Interviewer: The target is a DUF6881 domain-containing protein from Pseudoduganella: MIYVDVLWLHTDDALPVRIVSELDAQRYEVRKLEFFRTRGVGFAESDFAFGSTELDPAPVPELPQINADTRRHGAEISAQEFEALWRQYASA

The starting binder is a nanobody: EVQLVESGGGLVQAGGSLGLSCSASGLTFSDYSTGWYRQAPGKQREFVARISSGGSTYYADTVKGRFTISRDNAKNTVYLQMNSLKPEDTAVYYCSSLRNAYDEYWGQGTLVTVSS

The predicted pose of the binder on its target:
Amino acid sequence: MIYVDVLWLHTDDALPVRIVSELDAQRYEVRKLEFFRTRGVGFAESDFAFGSTELDPAPVPELPQINADTRRHGAEISAQEFEALWRQYASA
Amino acid sequence: EVQLVESGGGLVQAGGSLGLSCSASGLTFSDYSTGWYRQAPGKQREFVARISSGGSTYYADTVKGRFTISRDNAKNTVYLQMNSLKPEDTAVYYCSSLRNAYDEYWGQGTLVTVSS
Repeated sequence: MIYVDVLWLHTDDALPVRIVSELDAQRYEVRKLEFFRTRGVGFAESDFAFGSTELDPAPVPELPQINADTRRHGAEISAQEFEALWRQYASA
Repeated sequence: EVQLVESGGGLVQAGGSLGLSCSASGLTFSDYSTGWYRQAPGKQREFVARISSGGSTYYADTVKGRFTISRDNAKNTVYLQMNSLKPEDTAVYYCSSLRNAYDEYWGQGTLVTVSS
């Protein structure tokens, strides 16, 4: 599993400002958290989704490609860091 | 190749209505979050409306109640119905689609002019 945390600089309140993702070896989304400026946190996993957040069927780009866009700042995080965020925000 | 093309722009009097369309080739709108943005001369581009892949809609405060975004999946087209138009709505209107927050495409824009 691969874990990424991406900050996204923009002014669109309908889009997340931070995306934290659990990816499989082919970089497809398995679980994800989306943090919004005004409407809280959405989350999704294979059979469950909340806050209009959904898993995307396309793979997530590699970090160098993400970071080539100056509006985005992505980093790899640990599984432990992801699980802490998931426990905190993905409560049903 | 992905291409987004806006249409429906033109001159309209204040209080009037205008419908914009965004057609896509190379992507399927039901897989994307698609939004409308506008840019007036000398101003920064600003968010207008967005429809998620799941169909949820979002609007800027300045257009709520006047503008409606919708999607026709069969025609692979996103629409922006603009009612009660004001001179301050004058701008070039762009559609933009993205998936996974990273796969982002833009149209070339369509000019809307609202005269008093």

Where do they meet?

Designer: At a site that combines hydrophobic target residues, including Val6, Trp8 and Leu15, with charged loop residues such as Asp12, Asp56 and Arg71. The nanobody's CDR2 loop and nearby framework face Asp12, while CDR3 covers the area around Trp8. Numbering runs sequentially along each chain, not by an antibody scheme. All structures and binding outcomes here are computed, not measured.

Interviewer: What does L98F do in CDR3?

Designer: Predicted affinity falls. The binder's Leu98 rests against target Trp8 and Leu15, and with phenylalanine no reliable binding pose emerges. The ring may fit that space poorly.

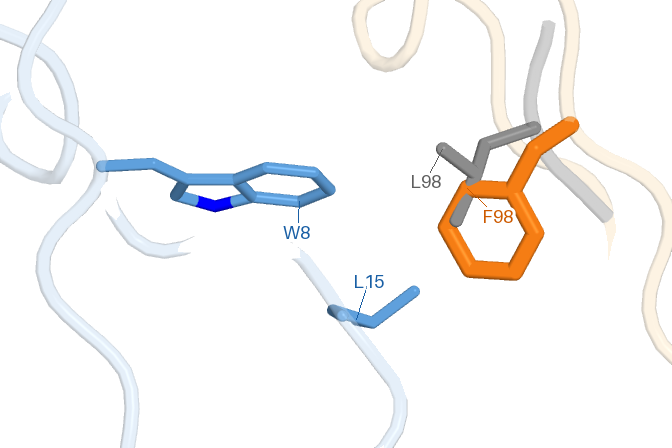
L98F beside target Trp8 and Leu15, with the old side chain gray, the new one orange and target residues blue. In every panel, a dashed line is a polar contact in that particular model; the discussion ignores those that don't recur across predictions.

Interviewer: And R50K/G54D/L98S?

Designer: It underperforms in silico, with an uncertain pose. In CDR2, Arg50 forms a salt bridge with target Asp12 and touches Ala14 and Leu15, while binder Gly54 has no steady partner. Serine gives up Leu98's hydrophobic bulk, a plausible cost, but no mutation is isolated.

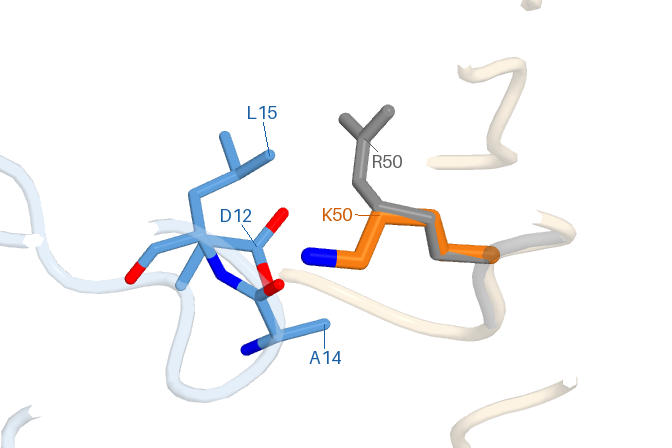
R50K laid onto the earlier pose, with target Asp12, Ala14 and Leu15.

Interviewer: What about D31S/G54E?

Designer: The pair is predicted to be beneficial and becomes the baseline. Neither position, in CDR1 and CDR2 respectively, holds a lasting target contact before or after, so contacts don't explain the gain.

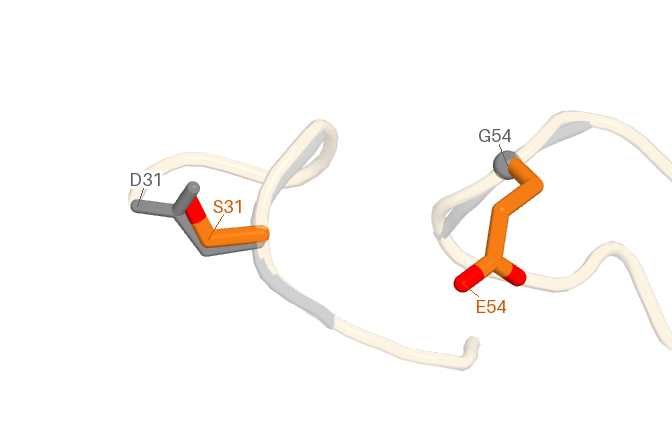
G54E and D31S, with the old binder laid onto the new pose and no target residue close enough to draw.

Interviewer: On that baseline, R50L/L98F/Y102W?

Designer: Predicted affinity falls sharply, and the binder cannot be placed reliably. Leucine cannot keep Arg50's bridge to target Asp12, and two CDR3 side chains grow. One is Tyr102, which nestles among target Val6, Val60, Pro61, Ile66 and Arg72, where tryptophan may be too bulky.

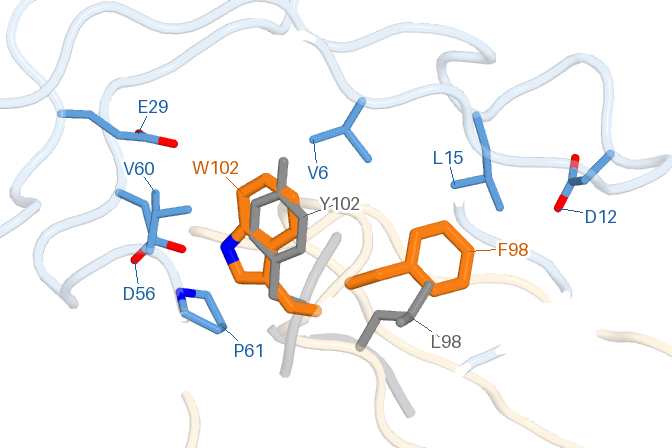
Y102W and L98F, with target residues including Val6, Leu15, Val60 and Pro61.

Interviewer: How does A101R fare in CDR3?

Designer: It is predicted to be neutral, so the baseline stays. Like alanine, arginine touches target Trp8 and makes a backbone hydrogen bond to Arg72. It adds packing against target Pro16 and Ile19 and a salt bridge to Glu34. Repulsion may offset this: it approaches target Lys32, and binder Glu54 now lies near the target's own Glu54.

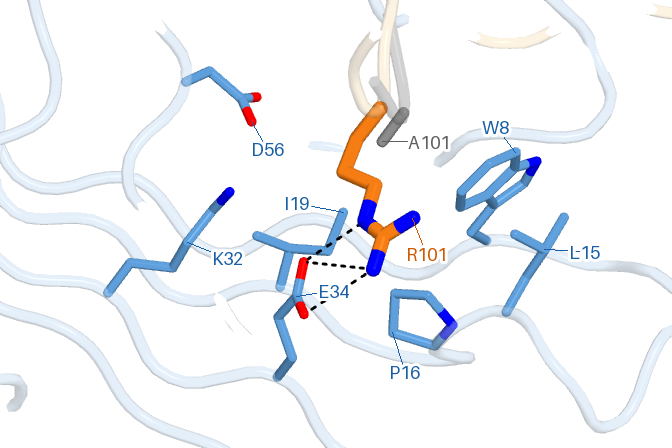
A101R among target Trp8, Pro16, Ile19, Lys32 and Glu34.

Interviewer: And Y58R, in CDR2?

Designer: It is predicted to weaken binding greatly. Tyr58 lies against target Ala14, and the arginine design has no dependable pose. Losing the ring may matter in this background, though that small contact hardly explains the size of the drop.

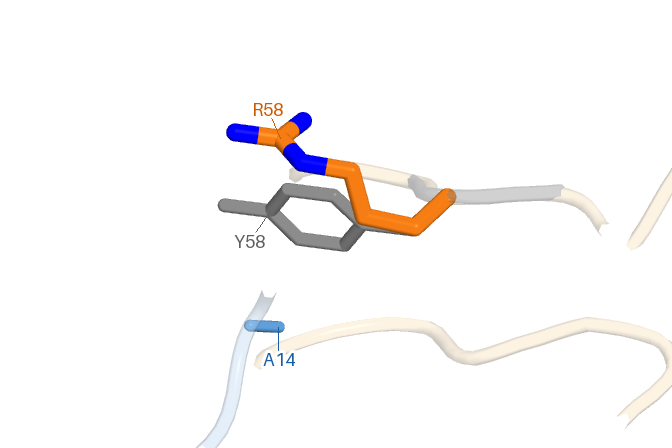
Y58R laid onto the earlier pose, beside target Ala14.

Interviewer: What happens with R50L/L98H/Y102F?

Designer: It underperforms badly in silico, leaving the pose unresolved. The binder loses a charge facing target Asp12, offers polar histidine to Trp8 and Leu15, and drops its own Tyr102 hydroxyl. Their effects can't be separated.

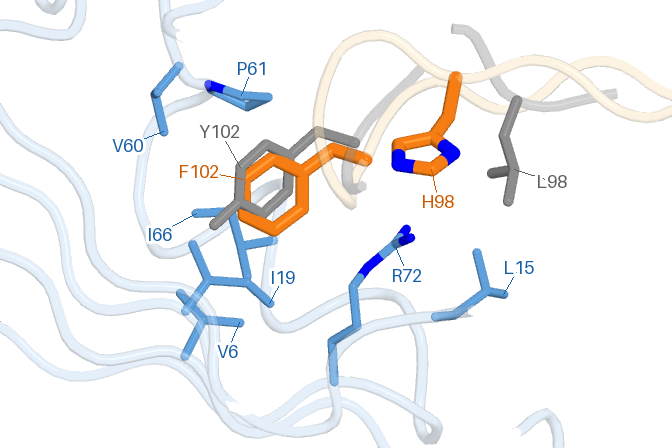
Y102F and L98H, with target Val6, Leu15, Val60, Ile66 and Arg72.

Interviewer: R50L/A101V?

Designer: Predicted affinity falls steeply, with no convincing pose. Leucine removes the charge that pairs with target Asp12, and branched valine might disturb the backbone hydrogen bond to target Arg72. Either could contribute.

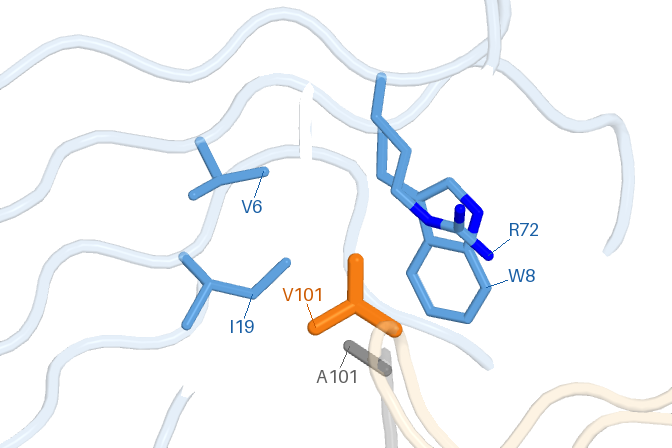
A101V near target Val6, Trp8, Ile19 and Arg72.

Interviewer: What about L98A alone?

Designer: That is predicted to be deleterious. Alanine only grazes target Trp8 and no longer reaches Leu15. Since phenylalanine also underperforms, this spot seems to prefer leucine's size and shape.

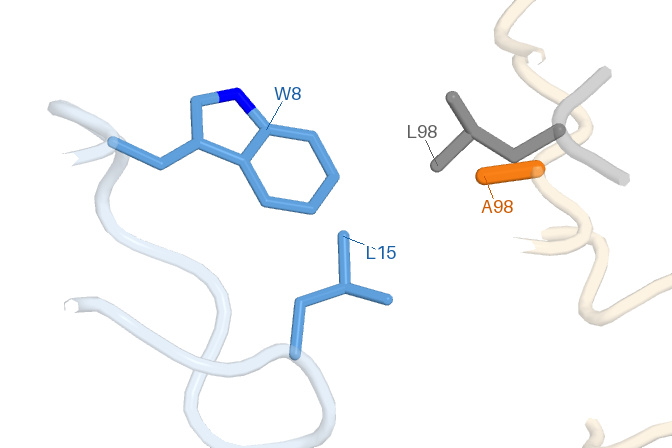
L98A beside target Trp8 and Leu15.

Interviewer: And R50S/A101G/E104L?

Designer: This design is predicted to weaken binding markedly, and its placement is uncertain. Glu104 in CDR3 bridges to target Arg71 and Arg72, despite nearby Asp69. Leucine can't do that, serine can't form a salt bridge with target Asp12, and glycine removes the methyl group touching target Trp8.

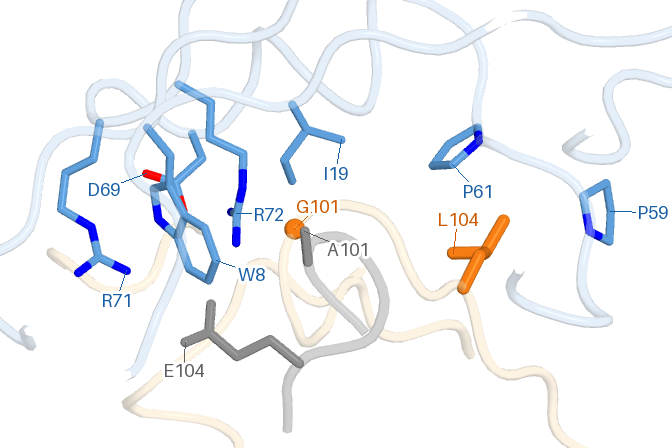
A101G and E104L, with target Trp8, Asp69, Arg71 and Arg72.

Interviewer: How about R50K/Y58D?

Designer: Predicted affinity falls. Lys50 keeps the bridge to target Asp12 but loses Leu15, and binder Asp58 lets go of target Ala14. Elsewhere, binder Phe47 loses its packing with target Asp12, and Glu104 its bridge to target Arg72. A new hydrogen bond from binder Tyr32 to target Glu34 apparently doesn't compensate.

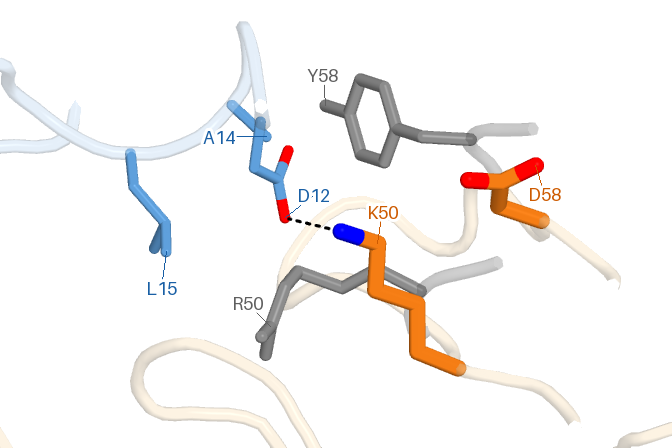
R50K and Y58D near target Asp12, Ala14 and Leu15.

Interviewer: What does S31D/Y58R/A101R give?

Designer: Predicted affinity rises, making this the baseline. The restored Asp31 has no steady target contact. Arg58 bridges to target Asp12 and touches Ala14. Arg101 lies against target Pro16 and Ile19, pairs with Glu34 despite nearby Lys32, and makes backbone hydrogen bonds to Asp56 and Arg72.

The surroundings adjust too. Binder Phe47 gains a backbone hydrogen bond to target Thr11, Trp106 meets target Arg71, and Arg50 leaves target Leu15. Binder Asn100 trades a hydrogen bond to target Asp56 for packing against Pro57. Neither arginine helps alone, so the mutations appear to depend on one another.

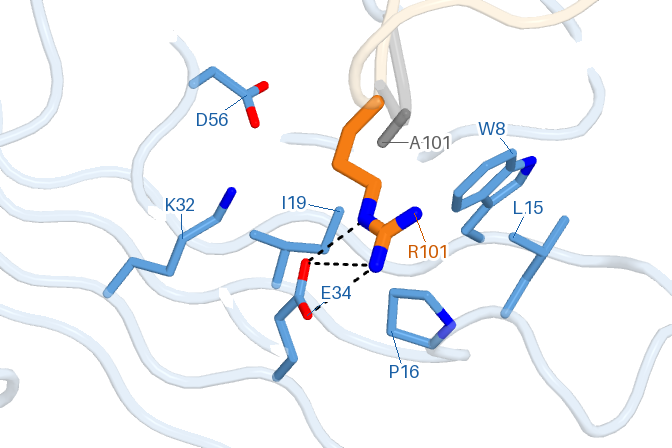
A101R with target Pro16, Ile19, Lys32, Glu34 and Asp56.

Interviewer: From there, D31S/R58Y/R101P?

Designer: It underperforms heavily in silico, and the pose shifts. Ser31 has no steady contact. Tyr58 touches target Asp13 and Ala14, and Pro101 touches target Trp8 and Ile19 while keeping the backbone bond to Arg72. However, both arginines' salt bridges vanish, a likely cost. Binder Phe47 also loses its bond to target Thr11, and Tyr102 its contact with target Arg72.

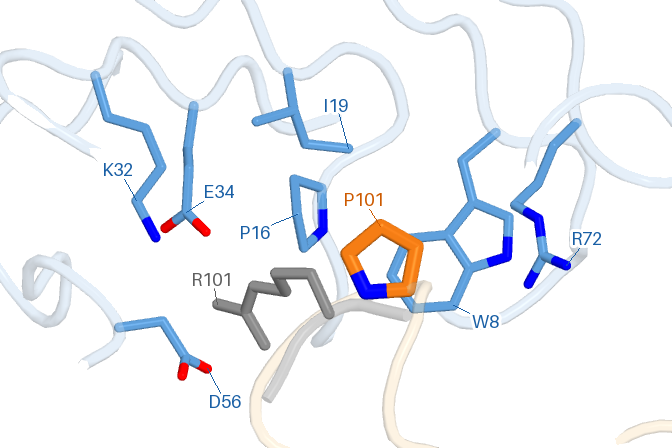
R101P among target Trp8, Ile19, Glu34 and Arg72.

Interviewer: And E104D?

Designer: It is predicted to be strongly deleterious, with no trustworthy pose. Aspartate keeps the charge but is one carbon shorter, which suggests that reach matters for pairing with target Arg71 and Arg72 beside the repelling Asp69.

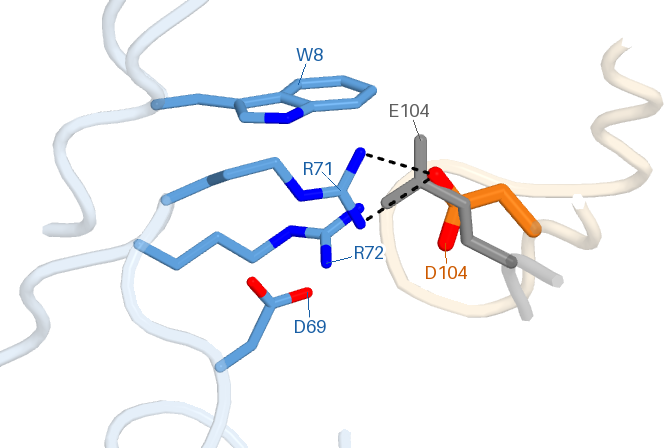
E104D with target Trp8, Asp69, Arg71 and Arg72.

Interviewer: What about R101Y/Y102F?

Designer: Predicted affinity falls a long way, and the pose is unclear. Tyr101 can't replace the salt bridge to target Glu34, while Phe102 keeps a ring but lacks the hydroxyl. Whether that hydroxyl matters by itself remains open.

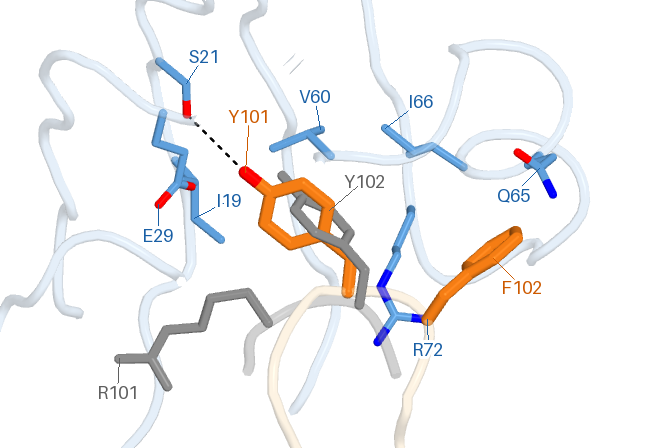
R101Y and Y102F, with target Ile19, Val60, Ile66 and Arg72.

Interviewer: How does R50N do?

Designer: It outperforms the baseline in silico and replaces it. Arg50's bridge to target Asp12 goes, and asparagine makes no consistent contact, so no new interaction explains the gain. With binder Arg58 now pairing with Asp12, a second positive charge may be redundant or crowding.

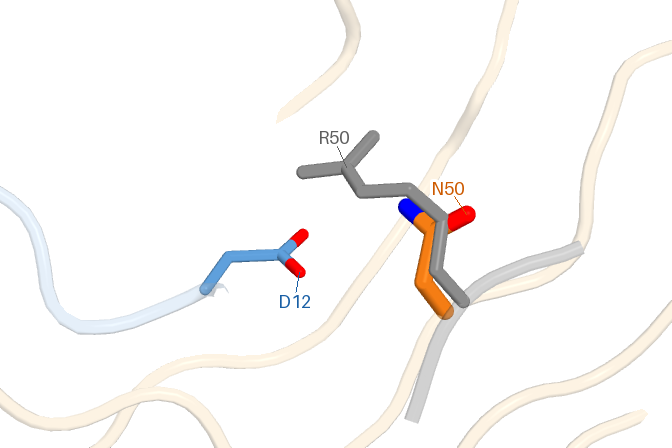
R50N beside target Asp12.

Interviewer: And R58Q/R101M/E104Y?

Designer: Together they are predicted to weaken binding severely. No clear pose remains. The three uncharged replacements can't make the salt bridges to target Asp12, Glu34 and Arg72, which suggests those pairings matter collectively.

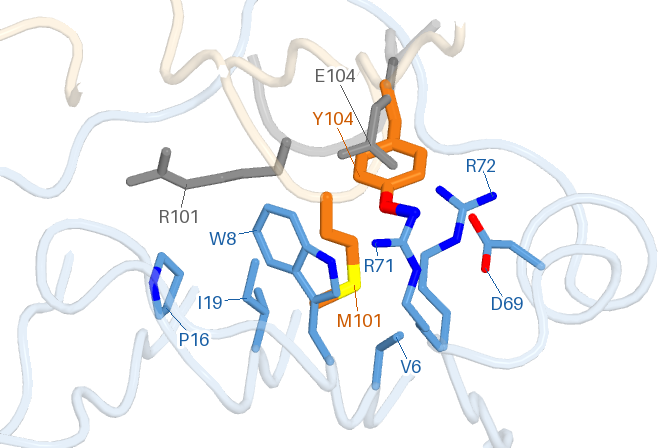
R101M and E104Y, with target Pro16, Ile19, Arg71 and Arg72.

Interviewer: R58D/R101W/Y102W?

Designer: That underperforms by a wide margin in silico, without a settled pose. Aspartate would present a like charge to target Asp12, the bridge to target Glu34 is forfeited, and adjacent tryptophans may crowd CDR3.

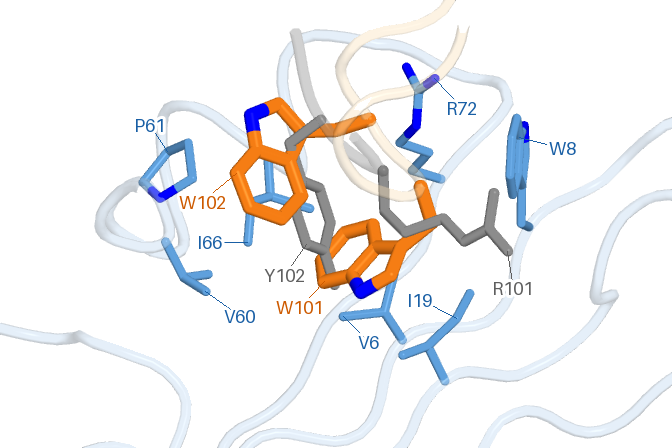
R101W and Y102W, with target Val6, Trp8, Ile19, Val60 and Ile66.

Interviewer: What does R58N do?

Designer: Predicted affinity falls drastically, and the pose becomes unreliable. Arg58 supplies the bridge to target Asp12 and packing against Ala14, whereas asparagine is short and neutral. With binder Arg50 already gone, Asp12 probably lacks a positive partner.

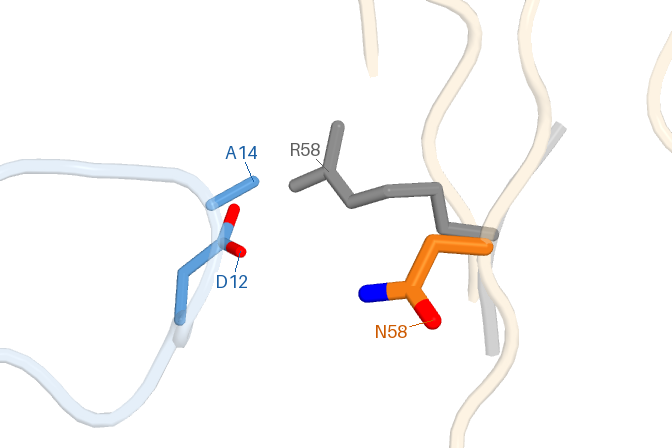
R58N near target Asp12 and Ala14.

Interviewer: Which design is best overall?

Designer: The one carrying R50N/G54E/Y58R/A101R, which far outperforms the start in silico and has a confidently predicted interface: EVQLVESGGGLVQAGGSLGLSCSASGLTFSDYSTGWYRQAPGKQREFVANISSEGSTRYADTVKGRFTISRDNAKNTVYLQMNSLKPEDTAVYYCSSLRNRYDEYWGQGTLVTVSS

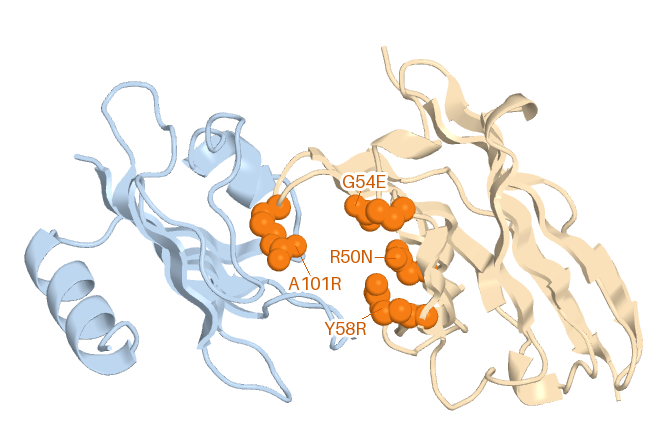
The whole final complex, target pale blue and binder pale orange, with side chains that differ from the start as orange spheres.

Interviewer: So what does this target want from a binder?

Designer: The predictions favor hydrophobic packing flanked by salt bridges. In CDR3, that means a medium aliphatic Leu98 against target Trp8 and Leu15, and an aromatic Tyr102 against target Val6, Val60, Pro61 and Ile66, though Tyr102 is never changed alone. Binder Phe47 adds support at target Thr11 and Asp12, as does Asn100 at target Asp56 and Pro57.

For charge, they favor long side chains: Arg58 and Arg101 together, facing target Asp12 and Glu34, and Glu104 reaching target Arg72. With those in place, neutral asparagine is preferred to arginine at binder position 50. Binder Glu54 is retained without a clear role.

The predictions argue against enlarging or shrinking Leu98, shortening Glu104, or leaving target Asp12 without a positive partner.